Biochemist: The target is the beta subunit of a Metallosphaera Fe-S hydro-lyase of the tartrate/fumarate subfamily.

Target sequence: MSKLETPLKEDVVQSLRLGEEVYLSGKIYIMRDATLRRIFEQGVAPPVNLKDQVVFFGAPSFTKDSNGYTILSVGVTTSQRMEKYIPRLLNELGVKGIVGKGELSERMNPEFSRAKSVYLLFVGGAAALATSSIQRVNKVWWEDLRGEALFEVEVNSLGPAFVAIDAQGGNLLMENREKVLRNLNALLKEE

Starting minibinder: SRRLRRMIARLAKEILREAEEEAEESEGDEDEDAAEEEANVIAFLNSLIQQFKQKNLEDPDSFKNAIRRAAARNPGVPQSVVDRLLSALN

The predicted pose of the binder on its target:
């Protein structure tokens, strides 16, 4: 179990091992399809410097009043929907961690090693855990996108999340596949 | 019992290869389903292997029970995978 503070330092990210359970504290940036389209397809510059930051693929439900924003819940979005944007988040914007659900295609593994970044799998169906970790909403940009707007939030112990792709390009699914294969081969060689 | 273990291990390798190939060939929205399916197959096979390590399985019924226990622990595994292994023991 590792407690990580954002923004993520390169040496911390490089020390993370596949399958390691992590909890994040500090600022994170919540976004999904519409924000990514605005940045990468419509060419609108991000309104904040995302270098070394953590992006959480999700869509909050929220209320707004004179005192600010309150998050009611955060839906975790399947990361594969955003695969075409991940290399640009990592390489062009300098993002160091991506939190989402679901496996990414193996072709993403070298993107994480090149960017010295990690993919963190959030426990599926854990929207209540994600919501309870949010201490406050610092800023919202592009409110016209509603739940797919860009949110900067402060979190305390967001997790559990697991290192699914590490900064060396290792992949937990591939590692587990190889372990199963080795064990099956051992069974075939028993005398 | 050695024959049965080898037969199941051989089938499990085929199943693992097929799941990997399907995940590699998928594109777009189908990528999500195929990758999750592969992950579920891997977890199921790992559970099955652990039972082979922990128990002296001798007869077809004991192997069938191991398969059923692994499936119960891994409800995401496709039923067709479970049935394929069970059918091999008939």
């Amino acid at each position: 179990m590792s407690k990580l503070e954002t923004p993520l330092k390169e040496d911390v990210v490089q020390s993370l091992r596949l399958g390691e359970e992590v909890y994040l504290s500090g600022k994170i940036y919540i976004m999904r399809d519409a924000t990514l389209r605005r940045i990468f397809e419509q060419g609108v510059a991000p309104p904040v410097n995302l270098k070394d930051q953590v992006v959480f693929f999700g869509a909050p439900s929220f209320t707004k009043d004179s005192n600010g924003y309150t998050i009611l819940s955060v839906g975790v979005t399947t990361s594969q929907r955003m695969e075409k944007y991940i290399p640009r988040l990592l390489n062009e914007l300098g993002v160091k961690g991506i939190v989402g659900k679901g496996e990414l295609s193996e072709r993403m593994n070298p993107e994480f090693s090149r960017a010295k970044s990690v993919y963190l799998l959030f426990v599926g169906g854990a929207a209540a855990l994600a919501t309870s970790s949010i201490q406050r909403v610092n800023k919202v940009w592009w409110e016209d996108l509603r739940g797919e707007a860009l949110f900067e939030v402060e979190v305390n112990s967001l997790g559990p999340a697991f290192v699914a792709i590490d900064a060396q390009g290792g992949n937990l699914l591939m590692e587990n596949r190889e372990k199963v294969l080795r064990n099956l081969n051992a069974l075939l060689k028993e005398e | 019992s050695r024959r049965l273990r080898r037969m199941i291990a051989r089938l499990a390798k085929e199943i693992l290869r097929e799941a990997e190939e399907e995940a590699e060939e998928s594109e777009g929205d189908e990528d999500e389903d195929a990758a999750e399916e592969e992950a579920n197959v891997i977890a199921f096979l790992n559970s099955l292997i652990q039972q082979f390590k922990q128990k002296n399985l001798e007869d077809p019924d004991s192997f069938k029970n191991a398969i059923r226990r692994a499936a119960a622990r891994n409800p995401g595994v496709p039923q067709s995978v479970v049935d394929r292994l069970l059918s091999a023991l008939n």

Structural biologist: Every structure and binding effect here is a model's prediction, presumably a reasonable guess, but never a measurement.

Biochemist: The first step makes p.Asn40Asp and p.Gln50Asp in the binder's second helix, where neither original residue steadily touches the target. What happens?

Structural biologist: The design ranks about the same, so the start remains the baseline. Neither aspartate finds a lasting partner.

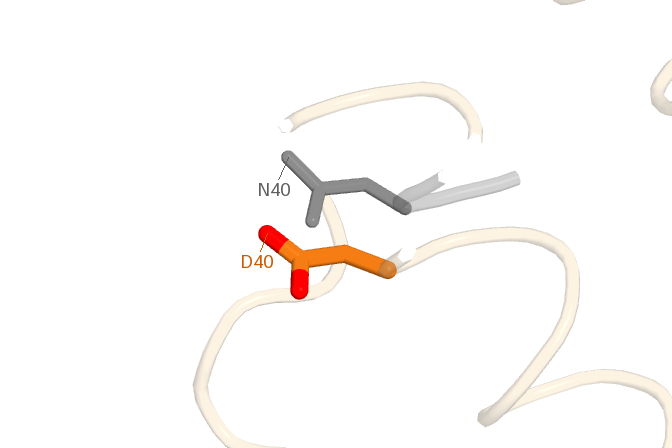
The binder's p.Asn40Asp, with no target residue near enough to draw; close-ups show old side chains in gray, new ones in orange and target residues in blue. These views use one predicted model apiece and draw its polar contacts as dashes; the discussion ignores those that don't recur across predictions.

Biochemist: Next come p.Lys13Leu and p.Glu38Phe. In the first helix, Lys13 lies against the target's Leu181, Leu184 and Leu188 and hydrogen-bonds to its Asn185. In the second, Glu38 forms a salt bridge with target Arg177.

Structural biologist: Predicted affinity holds level, and neither is kept. Leu13 retains target Leu184 and Leu188, while Phe38 rests on target Leu173 and Arg177. Nonpolar contact may offset the lost polar bonds.

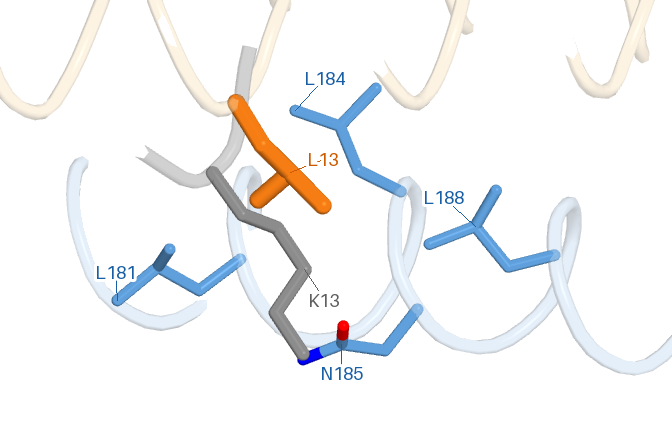
The binder's p.Lys13Leu beside target Leu181, Leu184, Asn185 and Leu188.

Biochemist: What about p.Lys13Glu, at that same leucine patch?

Structural biologist: By the model, it is far less likely to bind, and is dropped. No reliable bound arrangement emerges. Lysine's long hydrocarbon stem can cover leucines, whereas glutamate probably brings its charge too close to them.

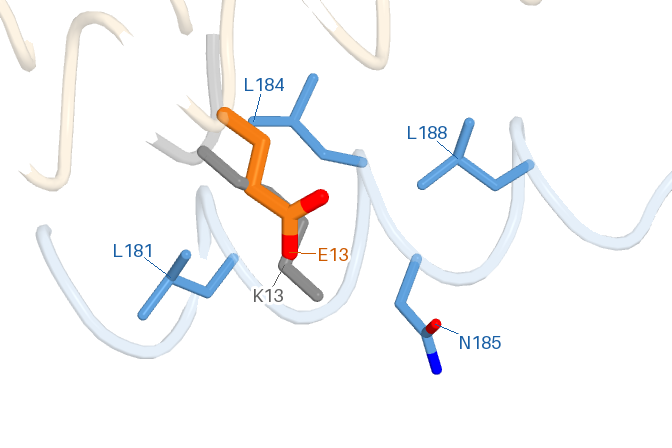
The binder's p.Lys13Glu with target Leu181, Leu184, Asn185 and Leu188.

Biochemist: Now p.Ala43Leu joins p.Gln50Asp. Both original residues sit in the second helix without steady target contact.

Structural biologist: The pair is computed to be favorable and becomes the baseline. Leu43 reaches the target's Val123 and Leu173, and Asp50 forms a salt bridge with its Lys179. Added hydrophobic coverage and charge pairing could both contribute.

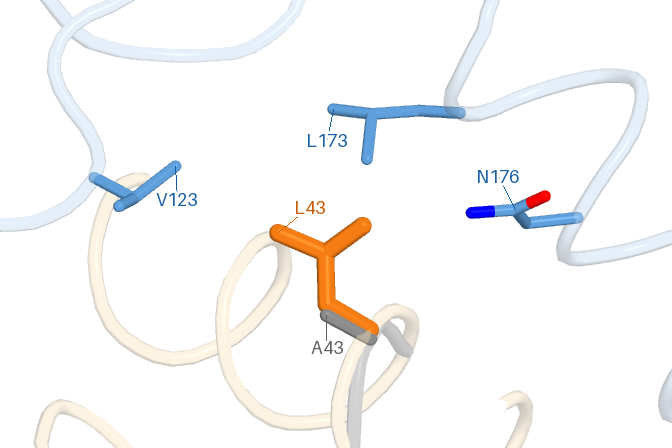
The binder's p.Ala43Leu near target Val123, Leu173 and Asn176, with the old binder laid onto the new pose.

Biochemist: And p.Glu38Phe alone? Glu38 still pairs with target Arg177, but now also lies near the like-charged target Glu103.

Structural biologist: The ranking hardly moves, so the baseline stands. Phe38 leans on target Glu103, and losing an attraction along with a repulsion may be an even trade.

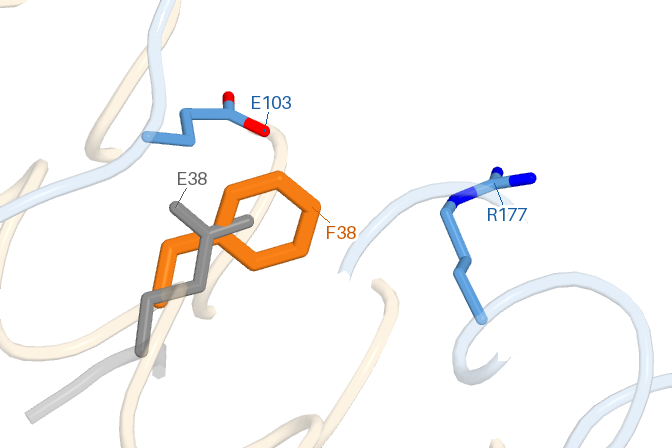
The binder's p.Glu38Phe with target Glu103 and Arg177.

Biochemist: The next step combines p.Arg6Ser, p.Glu20Asn, p.Glu36Gln and p.Glu38Arg. Arg6 bonds to the target's backbone at Leu188 and Glu190 and pairs with its Glu191. Glu20 and Glu38 pair with target Arg177, and Glu36 grazes target Lys101, Val123 and Gly124.

Structural biologist: Predicted affinity falls sharply, and the set is discarded. Ser6 merely rests on target Glu191, and Asn20 has no partner. Gln36 bonds to the target's backbone at Gly102 and Phe122, while Arg38 pairs with target Glu103 but faces the positive Arg177. Losing the Arg6 bonds and both acidic partners of Arg177 plausibly outweighs the gains.

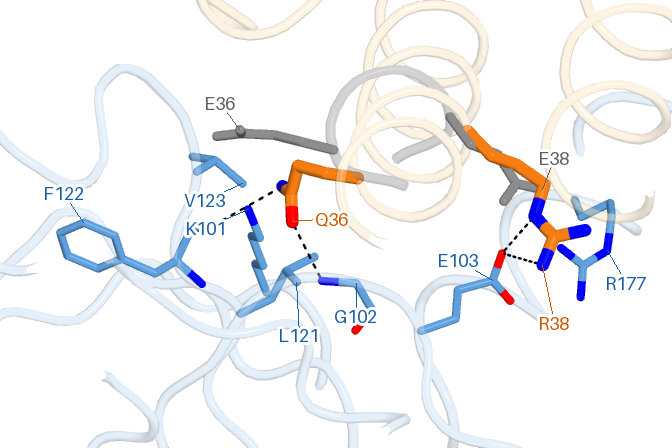
The binder's p.Glu36Gln and p.Glu38Arg among target Lys101, Gly102, Glu103, Phe122 and Arg177.

Biochemist: How about p.Lys13Leu with p.Asn40Asp? In this baseline, Lys13 contacts target Leu184 and Asn185, and Asn40 touches target Val123 and bonds to its backbone.

Structural biologist: The effect is computed to be neutral, so neither carries forward. Leu13 exchanges the Asn185 bond for contact with target Leu188, and Asp40 shifts its backbone bond to target Gly124. These look like equivalent swaps.

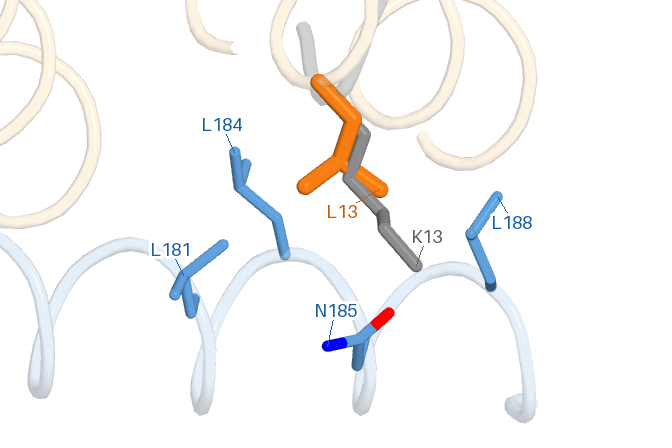
The binder's p.Lys13Leu facing target Leu181, Leu184, Asn185 and Leu188.

Biochemist: Then come p.Arg6Asp, p.Ala9Glu, p.Lys13Gln and p.Glu38Gln. Arg6 holds the target's acidic end, Ala9 nestles against its Leu187 and Leu188, Lys13 meets its Leu184 and Asn185, and Glu38 pairs with its Arg177.

Structural biologist: This ranks far worse and is set aside. The model cannot place the binder with confidence. Asp6 could repel target Glu190 and Glu191, and Glu9 could push a charge among leucines, but no single replacement can be blamed.

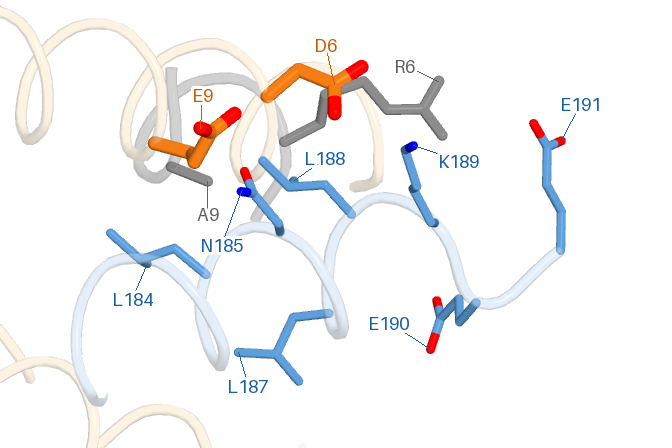
The binder's p.Ala9Glu and p.Arg6Asp near target Leu187, Leu188, Glu190 and Glu191.

Biochemist: Suppose p.Lys13Leu, p.Glu38Phe and p.Asn40Asp come together with p.Glu32Asp. The first three start from the contacts just described, and Glu32, in a binder loop, touches target Thr78.

Structural biologist: Predicted affinity rises, and all four enter the baseline. Asp32 hydrogen-bonds to target Thr78 and touches its Lys101. Leu13 covers target Leu184 and Leu188, Phe38 meets target Glu103, and Asp40 bonds to target Gly124. The shorter acid may fit the loop more snugly, since the other replacements make little difference in earlier steps, but it is never tested alone.

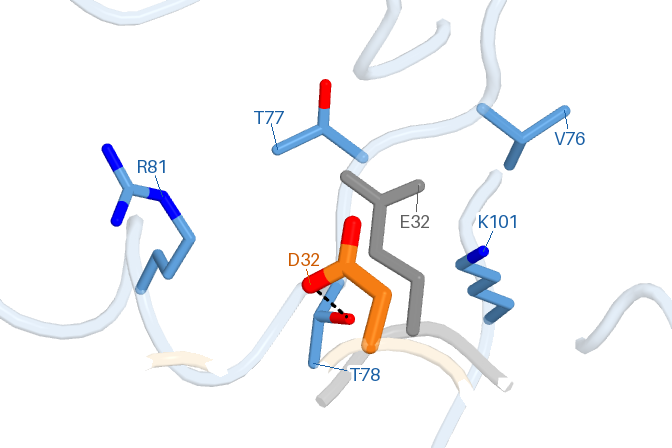
The binder's p.Glu32Asp near target Thr78, Arg81 and Lys101.

Biochemist: What does p.Arg5Lys do? In the first helix, Arg5 lies on target Leu187 and pairs with its Glu190.

Structural biologist: The design is about as likely to bind, by the model, and Arg5 stays. Lys5 keeps the leucine contact without the salt bridge, suggesting that this bridge contributes little.

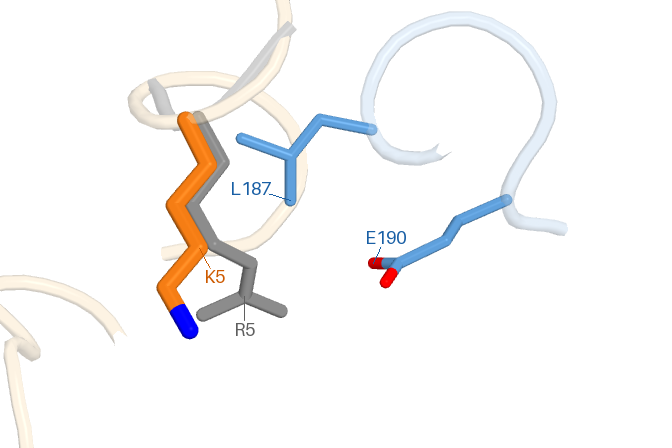
The binder's p.Arg5Lys beside target Leu187 and Glu190.

Biochemist: Next is p.Leu43Ser, where the leucine currently sits against target Leu172 and Leu173.

Structural biologist: That is computed to be unfavorable, so Leu43 remains. Serine makes no steady contact, just like the original alanine. This hydrophobic patch seems to need a larger nonpolar side chain.

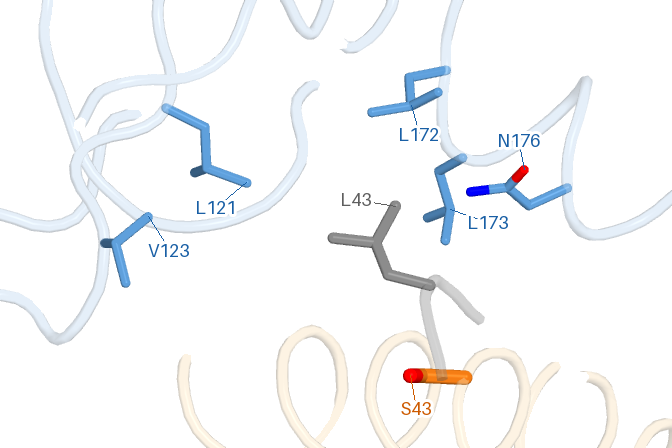
The binder's p.Leu43Ser with target Val123, Leu172 and Leu173.

Biochemist: Consider p.Arg5Lys, p.Ala12Gln, p.Glu30Arg and p.Asp40Tyr. Arg5 contacts target Leu187 and Glu190, Ala12 touches target Leu184, loop residue Glu30 has no steady partner, and Asp40 meets target Val123 and Gly124.

Structural biologist: Predicted affinity drops steeply, and none is retained. Lys5 and Gln12 keep their leucine contacts, and Arg30 stays unpaired. Tyr40 touches target Val123, but the bonds from binder positions 36 and 40 to target Gly124 disappear. Tyrosine's bulk may disturb that loop contact, though the other replacements could share responsibility.

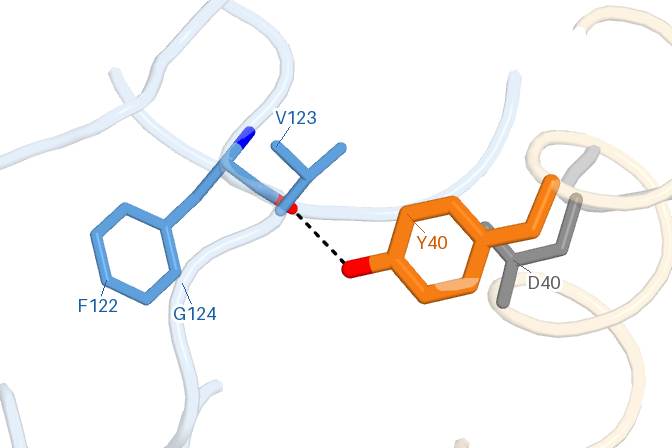
The binder's p.Asp40Tyr beside target Phe122, Val123 and Gly124.

Biochemist: And p.Asp32Arg? The aspartate bonds to target Thr78 and touches its Lys101.

Structural biologist: It ranks much worse, so Asp32 stays. The arginine has no steady contact, and the binder's Glu36 loses its hold on target Gly124. A long positive side chain probably suits this spot poorly, with target Lys101 and Arg81 nearby.

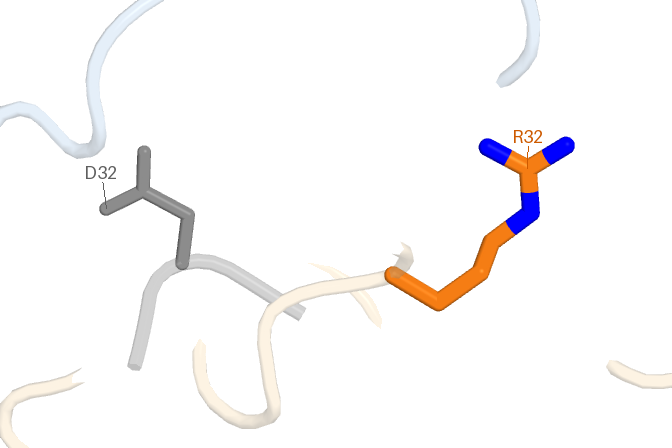
The binder's p.Asp32Arg, with the old binder laid onto the new pose and no target residue near enough to draw.

Biochemist: Now take p.Glu36Ser and p.Ile49Tyr, both in the second helix. Glu36 pairs with target Lys101 and bonds to the backbone of its Gly124. Ile49 fits against target Val180, Asn183 and Leu184.

Structural biologist: The model makes this design less likely to bind, and the baseline holds. Ser36 still touches target Lys101 but forms neither bond. Tyr49 contacts target Asn183 and Leu187, leaving Val180 and Leu184. Either the lost polar bonds or the altered hydrophobic fit could explain it.

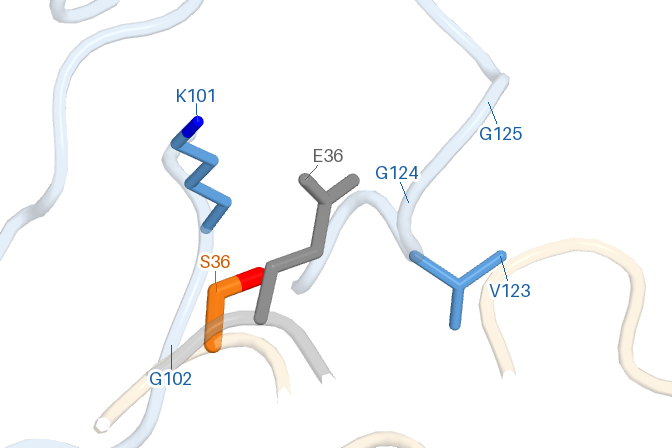
The binder's p.Glu36Ser near target Lys101, Val123 and Gly124.

Biochemist: What of p.Asp40Asn with p.Asn46Gln? Asp40 meets target Val123 and Gly124, while Asn46, further along that helix, touches target Asn176 and hydrogen-bonds to its Lys179.

Structural biologist: They are computed to be strongly unfavorable, and both are dropped. Asn40 bonds to target Val123, and Gln46 moves onto target Val180. Binder Asp50 also loses Lys179, and binder Glu36 loses Gly124. Earlier baselines tolerate Asn40, so the longer glutamine may be disrupting the Lys179 network, although it is not tested separately.

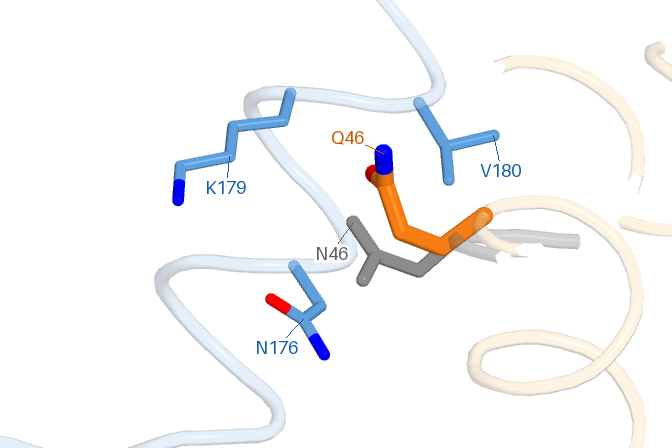
The binder's p.Asn46Gln with target Asn176, Lys179 and Val180.

Biochemist: Then there is p.Leu57Pro, at a binder loop position with no steady target contact.

Structural biologist: It ranks better and becomes the baseline. Pro57 makes no steady contact either. Elsewhere, binder Glu30 gains a salt bridge with target Arg32 and touches its Arg81, while binder Asp32 loses a hydrogen bond to target Thr78. Proline might stiffen its loop, but the contacts do not directly explain the gain.

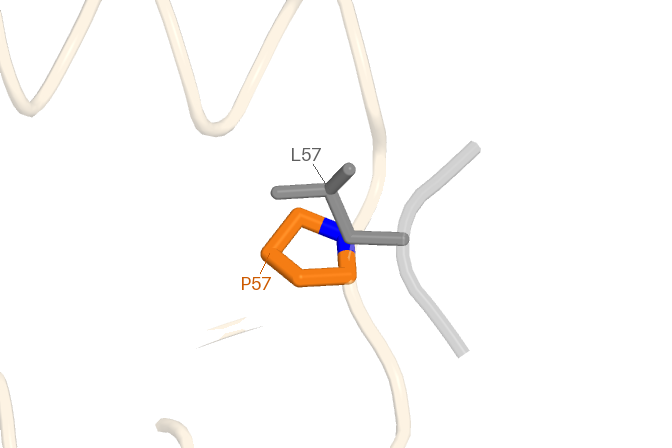
The binder's p.Leu57Pro, with no target residue near enough to draw.

Biochemist: Which design is best overall?

Structural biologist: That last one, which ranks far better than the start and has a confidently predicted interface. It carries p.Lys13Leu, p.Glu32Asp, p.Glu38Phe, p.Asn40Asp, p.Ala43Leu, p.Gln50Asp and p.Leu57Pro.

Final sequence: SRRLRRMIARLALEILREAEEEAEESEGDEDDDAAEEFADVILFLNSLIDQFKQKNPEDPDSFKNAIRRAAARNPGVPQSVVDRLLSALN

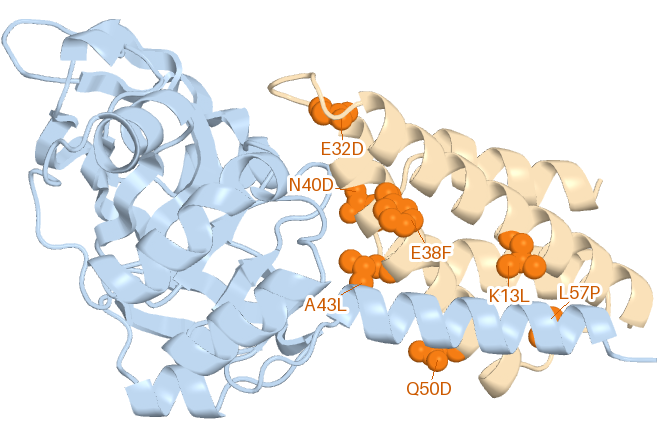
The final complex, with the target pale blue, the binder pale orange and side chains that differ from the start as orange spheres.

Biochemist: So what does this target want from a binder?

Structural biologist: The predictions favor nonpolar coverage of the target's helical face from Leu172 to Leu188. Binder Ala9, Ala12, Leu16, Ile42, Leu45, Ile49 and Phe52 supply it, along with leucine or lysine at 13. Leu43 has direct support from a single replacement.

Around that core, they favor polar partners: binder Arg6 at the target's end, Glu20 at its Arg177, and Asn46 and Asp50 at its Lys179. Acidic binder residues at 30, 32, 36 and 40 meet the target's loops near Arg32, Thr78, Lys101 and Gly124. Proline is favored at 57, for unclear reasons.

They argue against glutamate at 13, arginine at 32 and serine at 43. On weaker evidence from combined replacements, they also discourage acids at 6 and 9, serine at 36, and larger side chains at 40, 46 and 49.